The target is an archaeal FeoA family protein, with the sequence: MEKTLLELEPGMQGAIARFIGNPGFIRKLRTIGIREGKNLTVVTRHPLGGPVVIEVDGREVTLGRGMAVRVVVDVAA

The starting binder is a nanobody, numbered sequentially along its chain: QLQLQESGPGLVKPSETLSLTCTVSGGSVRDILSYWGWIRQPPGKGLEWIGHIFASGTTYYNPSLENRVTISVDTSKNQFSLKLSSVTAADTAVYYCARVDLEDPGDGGKLYRGQGTLVTVSS

In silico complex, binder last:
């Protein structure tokens, strides 16, 4: 099932399915290694919707909630 | 334009369940770029976050309340709700429903709040 990255709990894993945003925004995400088909693991998040830290390809990336809500993740149902 | 309207009983007896509904117009609870929440303000005190829910049904609750709180969404009625069980006088407050709108990726979100409804817990 699809969820936004912002709603995932620490330790959850999923495949990046798609992005919500204009091409420039999507290119920015891809430049930092956040691409469709990549697997991610949520490392930490703030309970009130603050920044999300994920692991992709063995490295950590920090996303603000406006970016995180726009990363759609396929989480095994 | 977006409107958030709280509804529910204004008086609840101790030990019973406080139940409120937020009716959303001018927006959709299915919006994946928003999440929907409840906050409250006890008399003479600051705002307290109760919890929030995403369109998918995923919930996050204030740890101090999480054993007593349930937030749910009804997409067919474009509503979301709060149930707070086992209330005491300490739960007397003005309750607000709210939306955090993340439509603009360049800011940290925009908070929209209803006008609030006073709920008094009293015998």
């Amino acid at each position: 099932m699809e969820k936004t990255l912002l709603e995932l709990e620490p330790g959850m894993q999923g495949a990046i399915a798609r992005f919500i945003g204009n091409p420039g925004f999507i290119r920015k995400l891809r430049t930092i290694g956040i691409r469709e088909g990549k697997n991610l693991t949520v490392v930490t998040r703030h309970p009130l919707g603050g920044p999300v830290v994920i692991e992709v390809d063995g490295r950590e990336v920090t996303l603000g909630r406006g970016m995180a809500v726009r990363v759609v993740v396929d989480v095994a149902a | 334009q977006l409107q958030l309207q709280e509804s529910g009983p204004g008086l609840v007896k101790p030990s019973e369940t406080l139940s409120l509904t937020c009716t959303v117009s001018g927006g959709s609870v299915r919006d994946i770029l928003s999440y929907w929440g409840w906050i409250r303000q006890p008399p003479g005190k600051g705002l307290e976050w109760i919890g929030h829910i995403f369109a998918s049904g995923t919930t996050y609750y204030n740890p101090s309340l999480e054993n007593r709180v349930t937030i749910s969404v009804d997409t067919s009625k474009n509503q979301f709700s709060l149930k707070l069980s086992s209330v005491t006088a300490a739960d007397t407050a003005v309750y607000y429903c709210a939306r955090v709108d993340l439509e603009d990726p360049g800011d940290g979100g925009k908070l929209y709040r209803g006008q609030g409804t006073l709920v008094t817990v009293s015998s």

All structures and binding outcomes here are computed predictions, with no experiment behind them.

What happens when T58→N changes the binder's CDR2 loop? The variant is less likely to bind, by the model. Threonine hydrogen-bonds to the target's K3 and E7 and rests against E7, whereas asparagine yields no reliable pose. Its amide may fit poorly where a hydroxyl sits. The starting design remains the parent, the best design so far and the base for the next mutation.

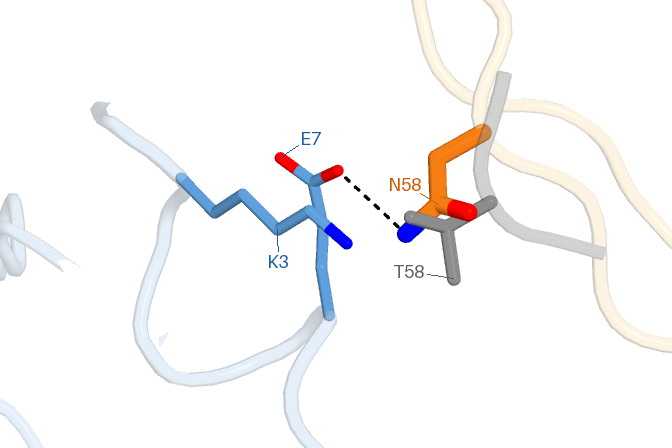
T58→N beside target K3 and E7, with the old side chain in gray, the new one in orange and target residues in blue. Only one of the repeated predictions is pictured each time, with dashes for its possible hydrogen bonds; the text goes by what most predictions agree on, which may be fewer bonds.

How does the binder fare with Y35→G in CDR1? It is predicted to bind far more weakly. The tyrosine lies against target L6 and hydrogen-bonds to R65 and the backbone of L48. Glycine has no side chain to do any of this, which probably explains why the model cannot place the variant with confidence.

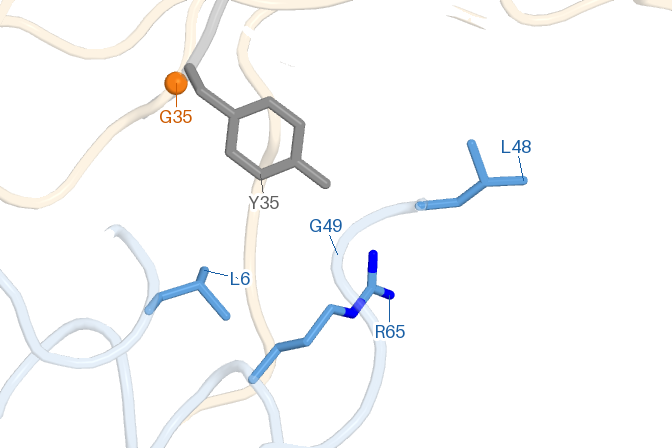
Y35→G with target L6, L48, G49 and R65.

What does S56→D do in CDR2? By the model, binding becomes much less likely. Serine hydrogen-bonds to target E7, and aspartate would put a negative charge beside that glutamate. Repulsion is a plausible cause, though the variant's pose is too uncertain to show it.

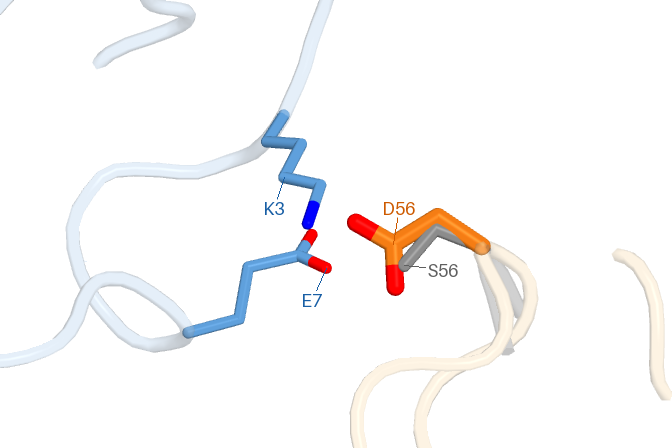
S56→D laid onto the parent's pose, near target K3 and E7.

And T58→S? Predicted binding is about the same, so the parent keeps threonine. Serine preserves the hydrogen bonds to target K3 and E7 and the packing against E7, although binder H52 loses touch with target L48. Set beside the asparagine result, this suggests that a small hydroxyl side chain matters here and threonine's methyl group is dispensable.

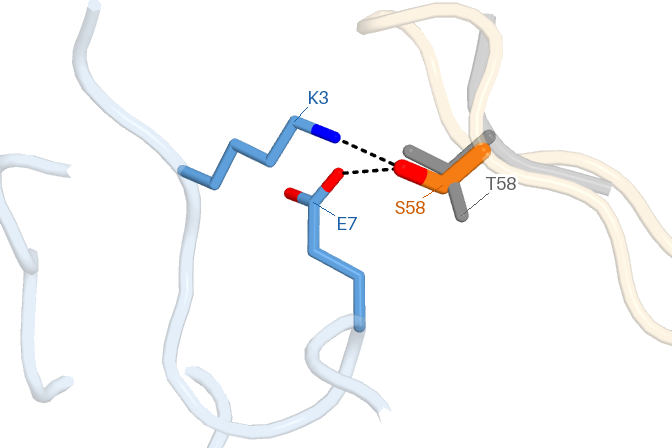
T58→S next to target K3 and E7.

How does F54→V, also in CDR2, turn out? This variant is far less likely to bind, by the model, and has no dependable pose. The phenylalanine ring covers target L6 and E7. Valine is hydrophobic too, but is probably too short to span the same surface.

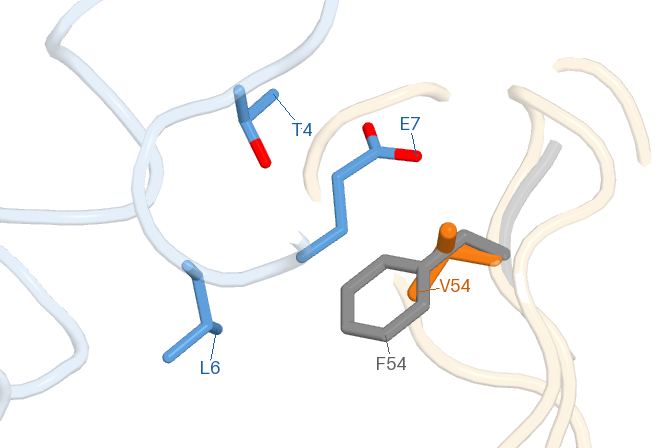
F54→V overlaid on the parent's pose, with target T4, L6 and E7.

What about S56→R? The model predicts weaker binding. Arginine could in principle pair with target E7, serine's hydrogen-bond partner, but no convincing arrangement emerges. Since both charges fare worse than serine, the site may favor a small polar group over a complementary charge on a long chain.

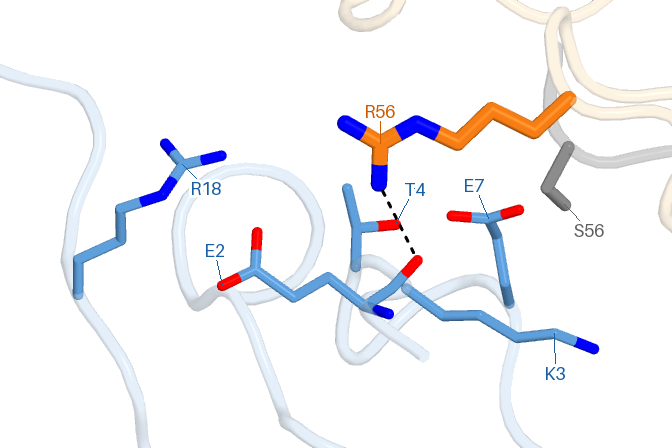
S56→R among target E2, K3, T4, E7 and R18.

What follows from L33→G in CDR1? Binding is less likely, according to the model. Leucine nestles against target I20, V69 and R70, and with glycine the binder's placement becomes uncertain. Removing the side chain presumably leaves this largely nonpolar patch uncovered and may also loosen the loop.

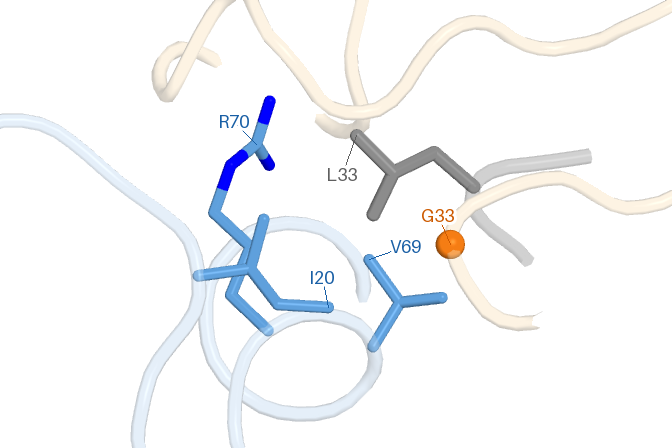
L33→G facing target I20, V69 and R70.

In CDR3, what is the effect of L102→Y? The variant is predicted to bind more tightly and becomes the parent. Leucine touches target R65 and V69 while its backbone hydrogen-bonds to R70. Tyrosine keeps all that, extends to L6 and G66, and adds a hydrogen bond to R65. The broader, polar-tipped ring seems to outweigh losses elsewhere: binder H52's contact with target L48, and binder G108's backbone hydrogen bond to target R65.

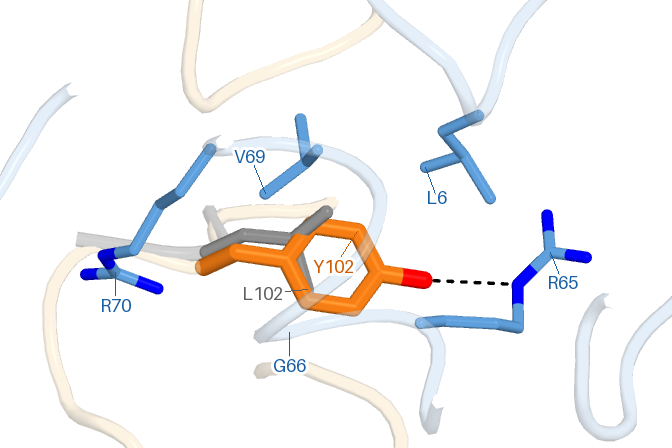
L102→Y with target L6, R65, G66, V69 and R70.

Further along CDR3, what does P105→D bring? Predicted binding hardly moves, and the mutation is not kept. Proline has no consistent target contact in this parent, while aspartate leans on target R70. The opposite charges form no salt bridge, which may be why the new contact adds so little.

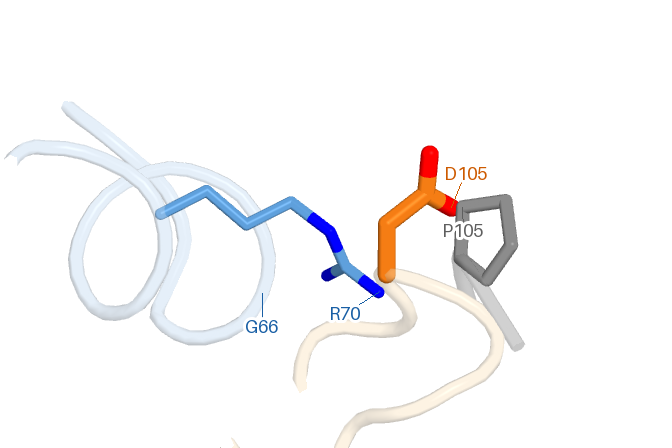
P105→D near target G66 and R70.

How does the model judge Y60→E in CDR2? It finds the variant more likely to bind, so E60 joins Y102 in the parent. Tyrosine lies against target E7, E9 and R45 and hydrogen-bonds to the E7 backbone. Glutamate trades these for a salt bridge with R45 and packing against P47. The ion pair apparently more than pays for sitting close to the target's negative E9.

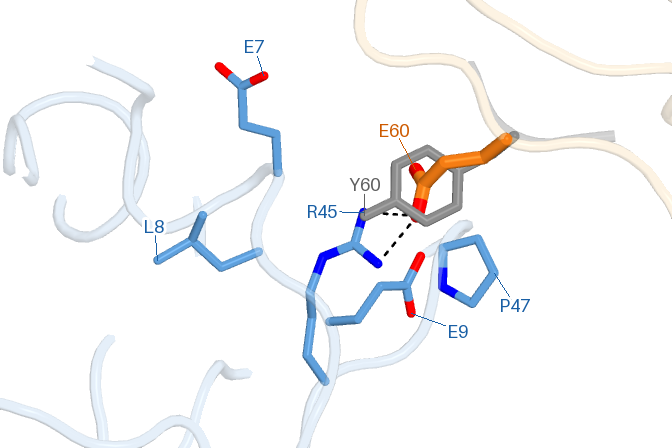
Y60→E alongside target E7, L8, E9, R45 and P47.

What if that position then changes by E60→Q? Predicted binding weakens, and glutamate stays. Glutamine hydrogen-bonds to target E9, R45 and the backbone of E7, but gives up the salt bridge and the P47 contact. Because the two side chains are nearly the same size, the comparison points to negative charge as the useful feature.

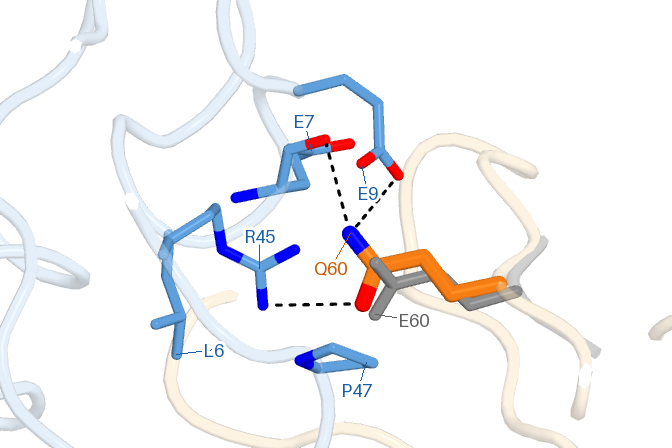
E60→Q with target L6, E7, E9, R45 and P47.

Where does S56→G leave the binder? It is less likely to bind than the parent, by the model. Serine's hydrogen bond to target E7 disappears, and glycine only grazes that residue. Small size alone therefore seems insufficient: glycine, aspartate and arginine all lack serine's hydroxyl, and all fall short.

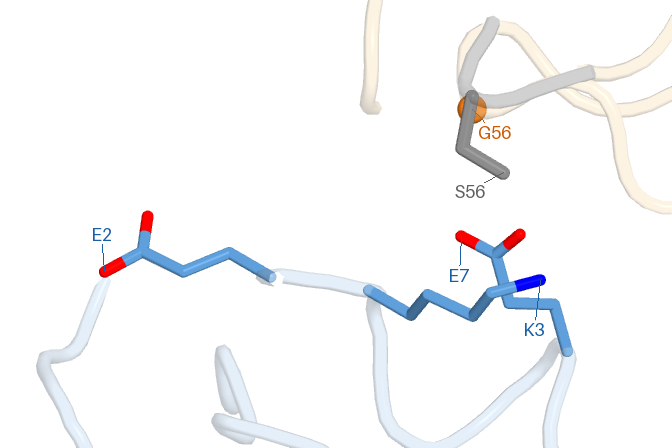
S56→G beside target E2, K3 and E7.

What does P105→D do now that the parent carries E60? Again the prediction is essentially unchanged, and proline stays. This time proline rests on target R70, while aspartate only brushes G66 and R70. Across the two parents, side-chain contact at this position does not appear to decide the outcome.

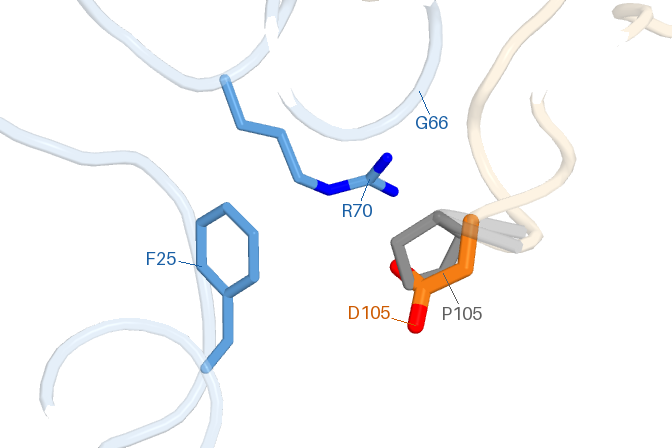
P105→D with target F25, G66 and R70.

How about reversing a CDR3 charge with E103→R? The variant is about as likely to bind as the parent, by the model, and is not carried forward. Either residue hydrogen-bonds to target R70 through its own backbone. That probably explains why even a positive side chain is tolerated near this arginine.

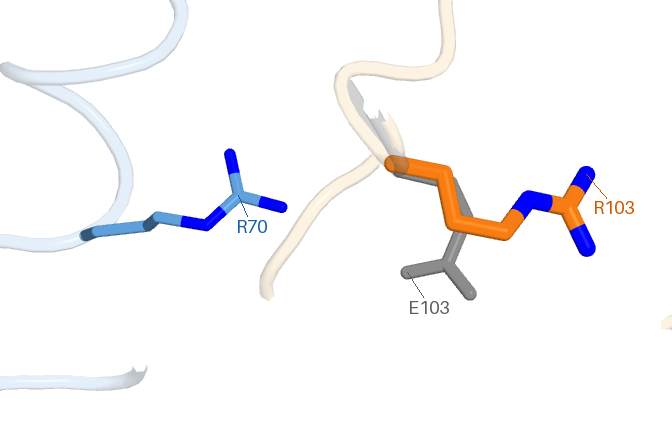
E103→R next to target R70.

And shortening the same side chain with E103→D? Predicted binding holds level, so E103 remains. The backbone hydrogen bond to target R70 survives once more, supporting the idea that this position contributes mostly through its main chain.

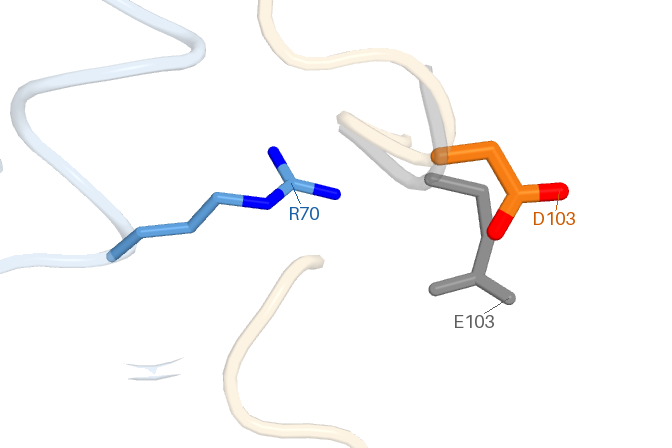
E103→D next to target R70.

Back in CDR1, what comes of L33→K? The binder is predicted to bind much more weakly. Lysine reaches the same target residues as leucine, I20, V69 and R70, while binder Y35 loses its hydrogen bond to target R65. The likely problem is chemistry, since a positive charge now sits against nonpolar side chains and an arginine. Together with the glycine result, this argues for hydrophobic bulk here.

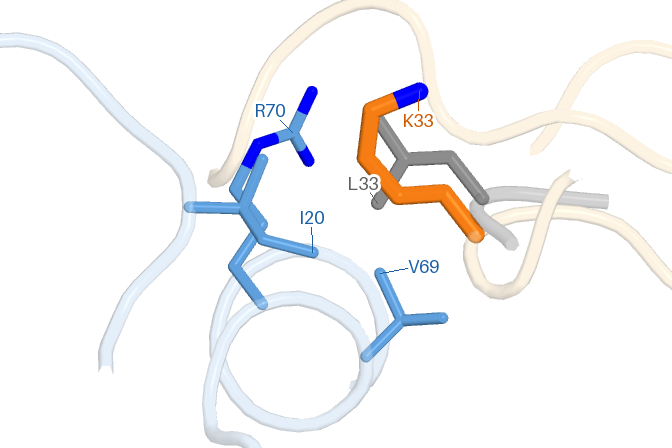
L33→K against target I20, V69 and R70.

One residue earlier, what does I32→L change? Very little in predicted binding, and the parent retains isoleucine. Isoleucine contacts target T4 and I20, while leucine keeps only I20. The T4 contact seems expendable when a similar hydrophobic residue fills the position.

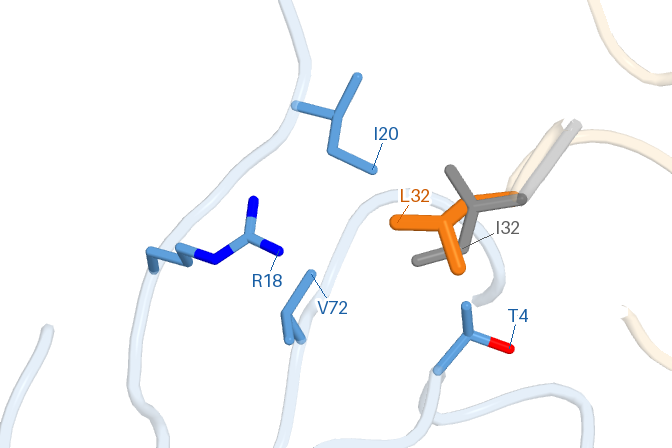
I32→L among target T4, R18, I20 and V72.

How does Y35→Q compare with the parent? The model makes it less likely to bind. In this parent, tyrosine packs against target L6 and hydrogen-bonds to R65, whereas glutamine makes only glancing contact with them. As with glycine, losing the ring appears costly, and a flexible polar side chain does not make up for it.

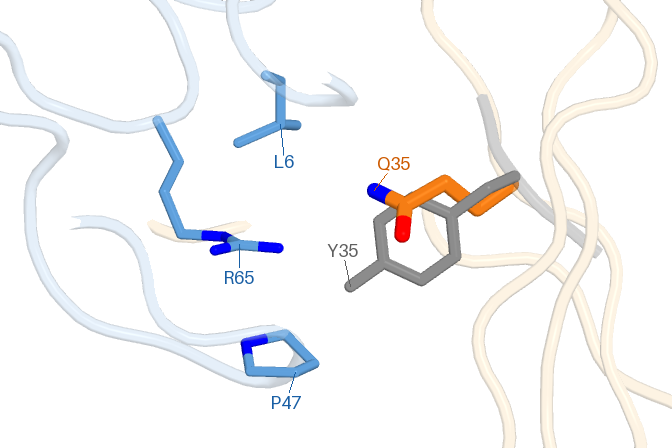
Y35→Q with target L6, P47 and R65.

What happens with D101→T in CDR3? The variant is predicted to bind more tightly and takes over as parent. Neither residue makes a lasting contact with the target, so direct contacts do not explain the gain. Elsewhere, binder P105 gains a backbone-to-backbone hydrogen bond with target M67, and binder Y35 loses its hydrogen bond to target R65. The mutation may act indirectly, by changing how CDR3 settles.

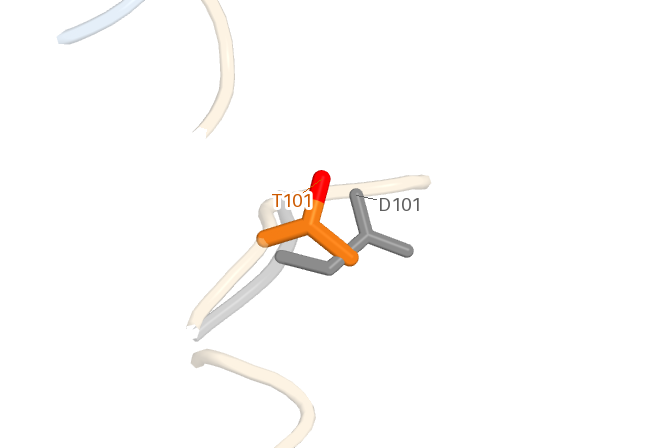
D101→T, with no target residue near enough to draw.

The best design overall combines Y60→E, D101→T and L102→Y. By the model, it is far more likely to bind than the starting nanobody, and its interface is predicted with confidence.

Its sequence is: QLQLQESGPGLVKPSETLSLTCTVSGGSVRDILSYWGWIRQPPGKGLEWIGHIFASGTTEYNPSLENRVTISVDTSKNQFSLKLSSVTAADTAVYYCARVTYEDPGDGGKLYRGQGTLVTVSS

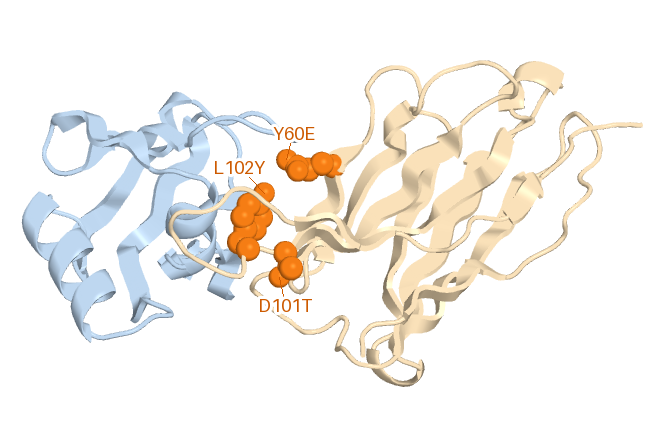
The whole final complex, with the target in pale blue, the binder in pale orange and the side chains changed from the start as orange spheres.

So what does this target want from a binder? The predictions favor hydrophobic and aromatic cover for the target's L6, I20 and V69. On the binder, that means leucine at 33, isoleucine or leucine at 32, phenylalanine at 54, and at 102 a tyrosine that also hydrogen-bonds to target R65. Framework W49 lies against target P47 and L48, though no variant tests it. Tyrosine is favored at binder position 35 over both replacements, even though it has no steady target contact in the final design.

For the polar contacts, the model prefers small hydroxyl side chains facing target E7 and K3: serine at 56, and threonine or serine at 58. It also favors glutamate at 60 to pair with target R45, and threonine over aspartate at 101. Binder positions 103 and 105 make backbone hydrogen bonds to target R70 and M67, respectively, and tolerate the substitutions tried, although those variants precede T101 and the M67 bond.

The predictions weigh against glycine at binder positions 33, 35 or 56, lysine at 33, and either charge at 56. They also disfavor giving up the rings at 35 and 54, putting asparagine at 58, or replacing the glutamate at 60 with neutral glutamine.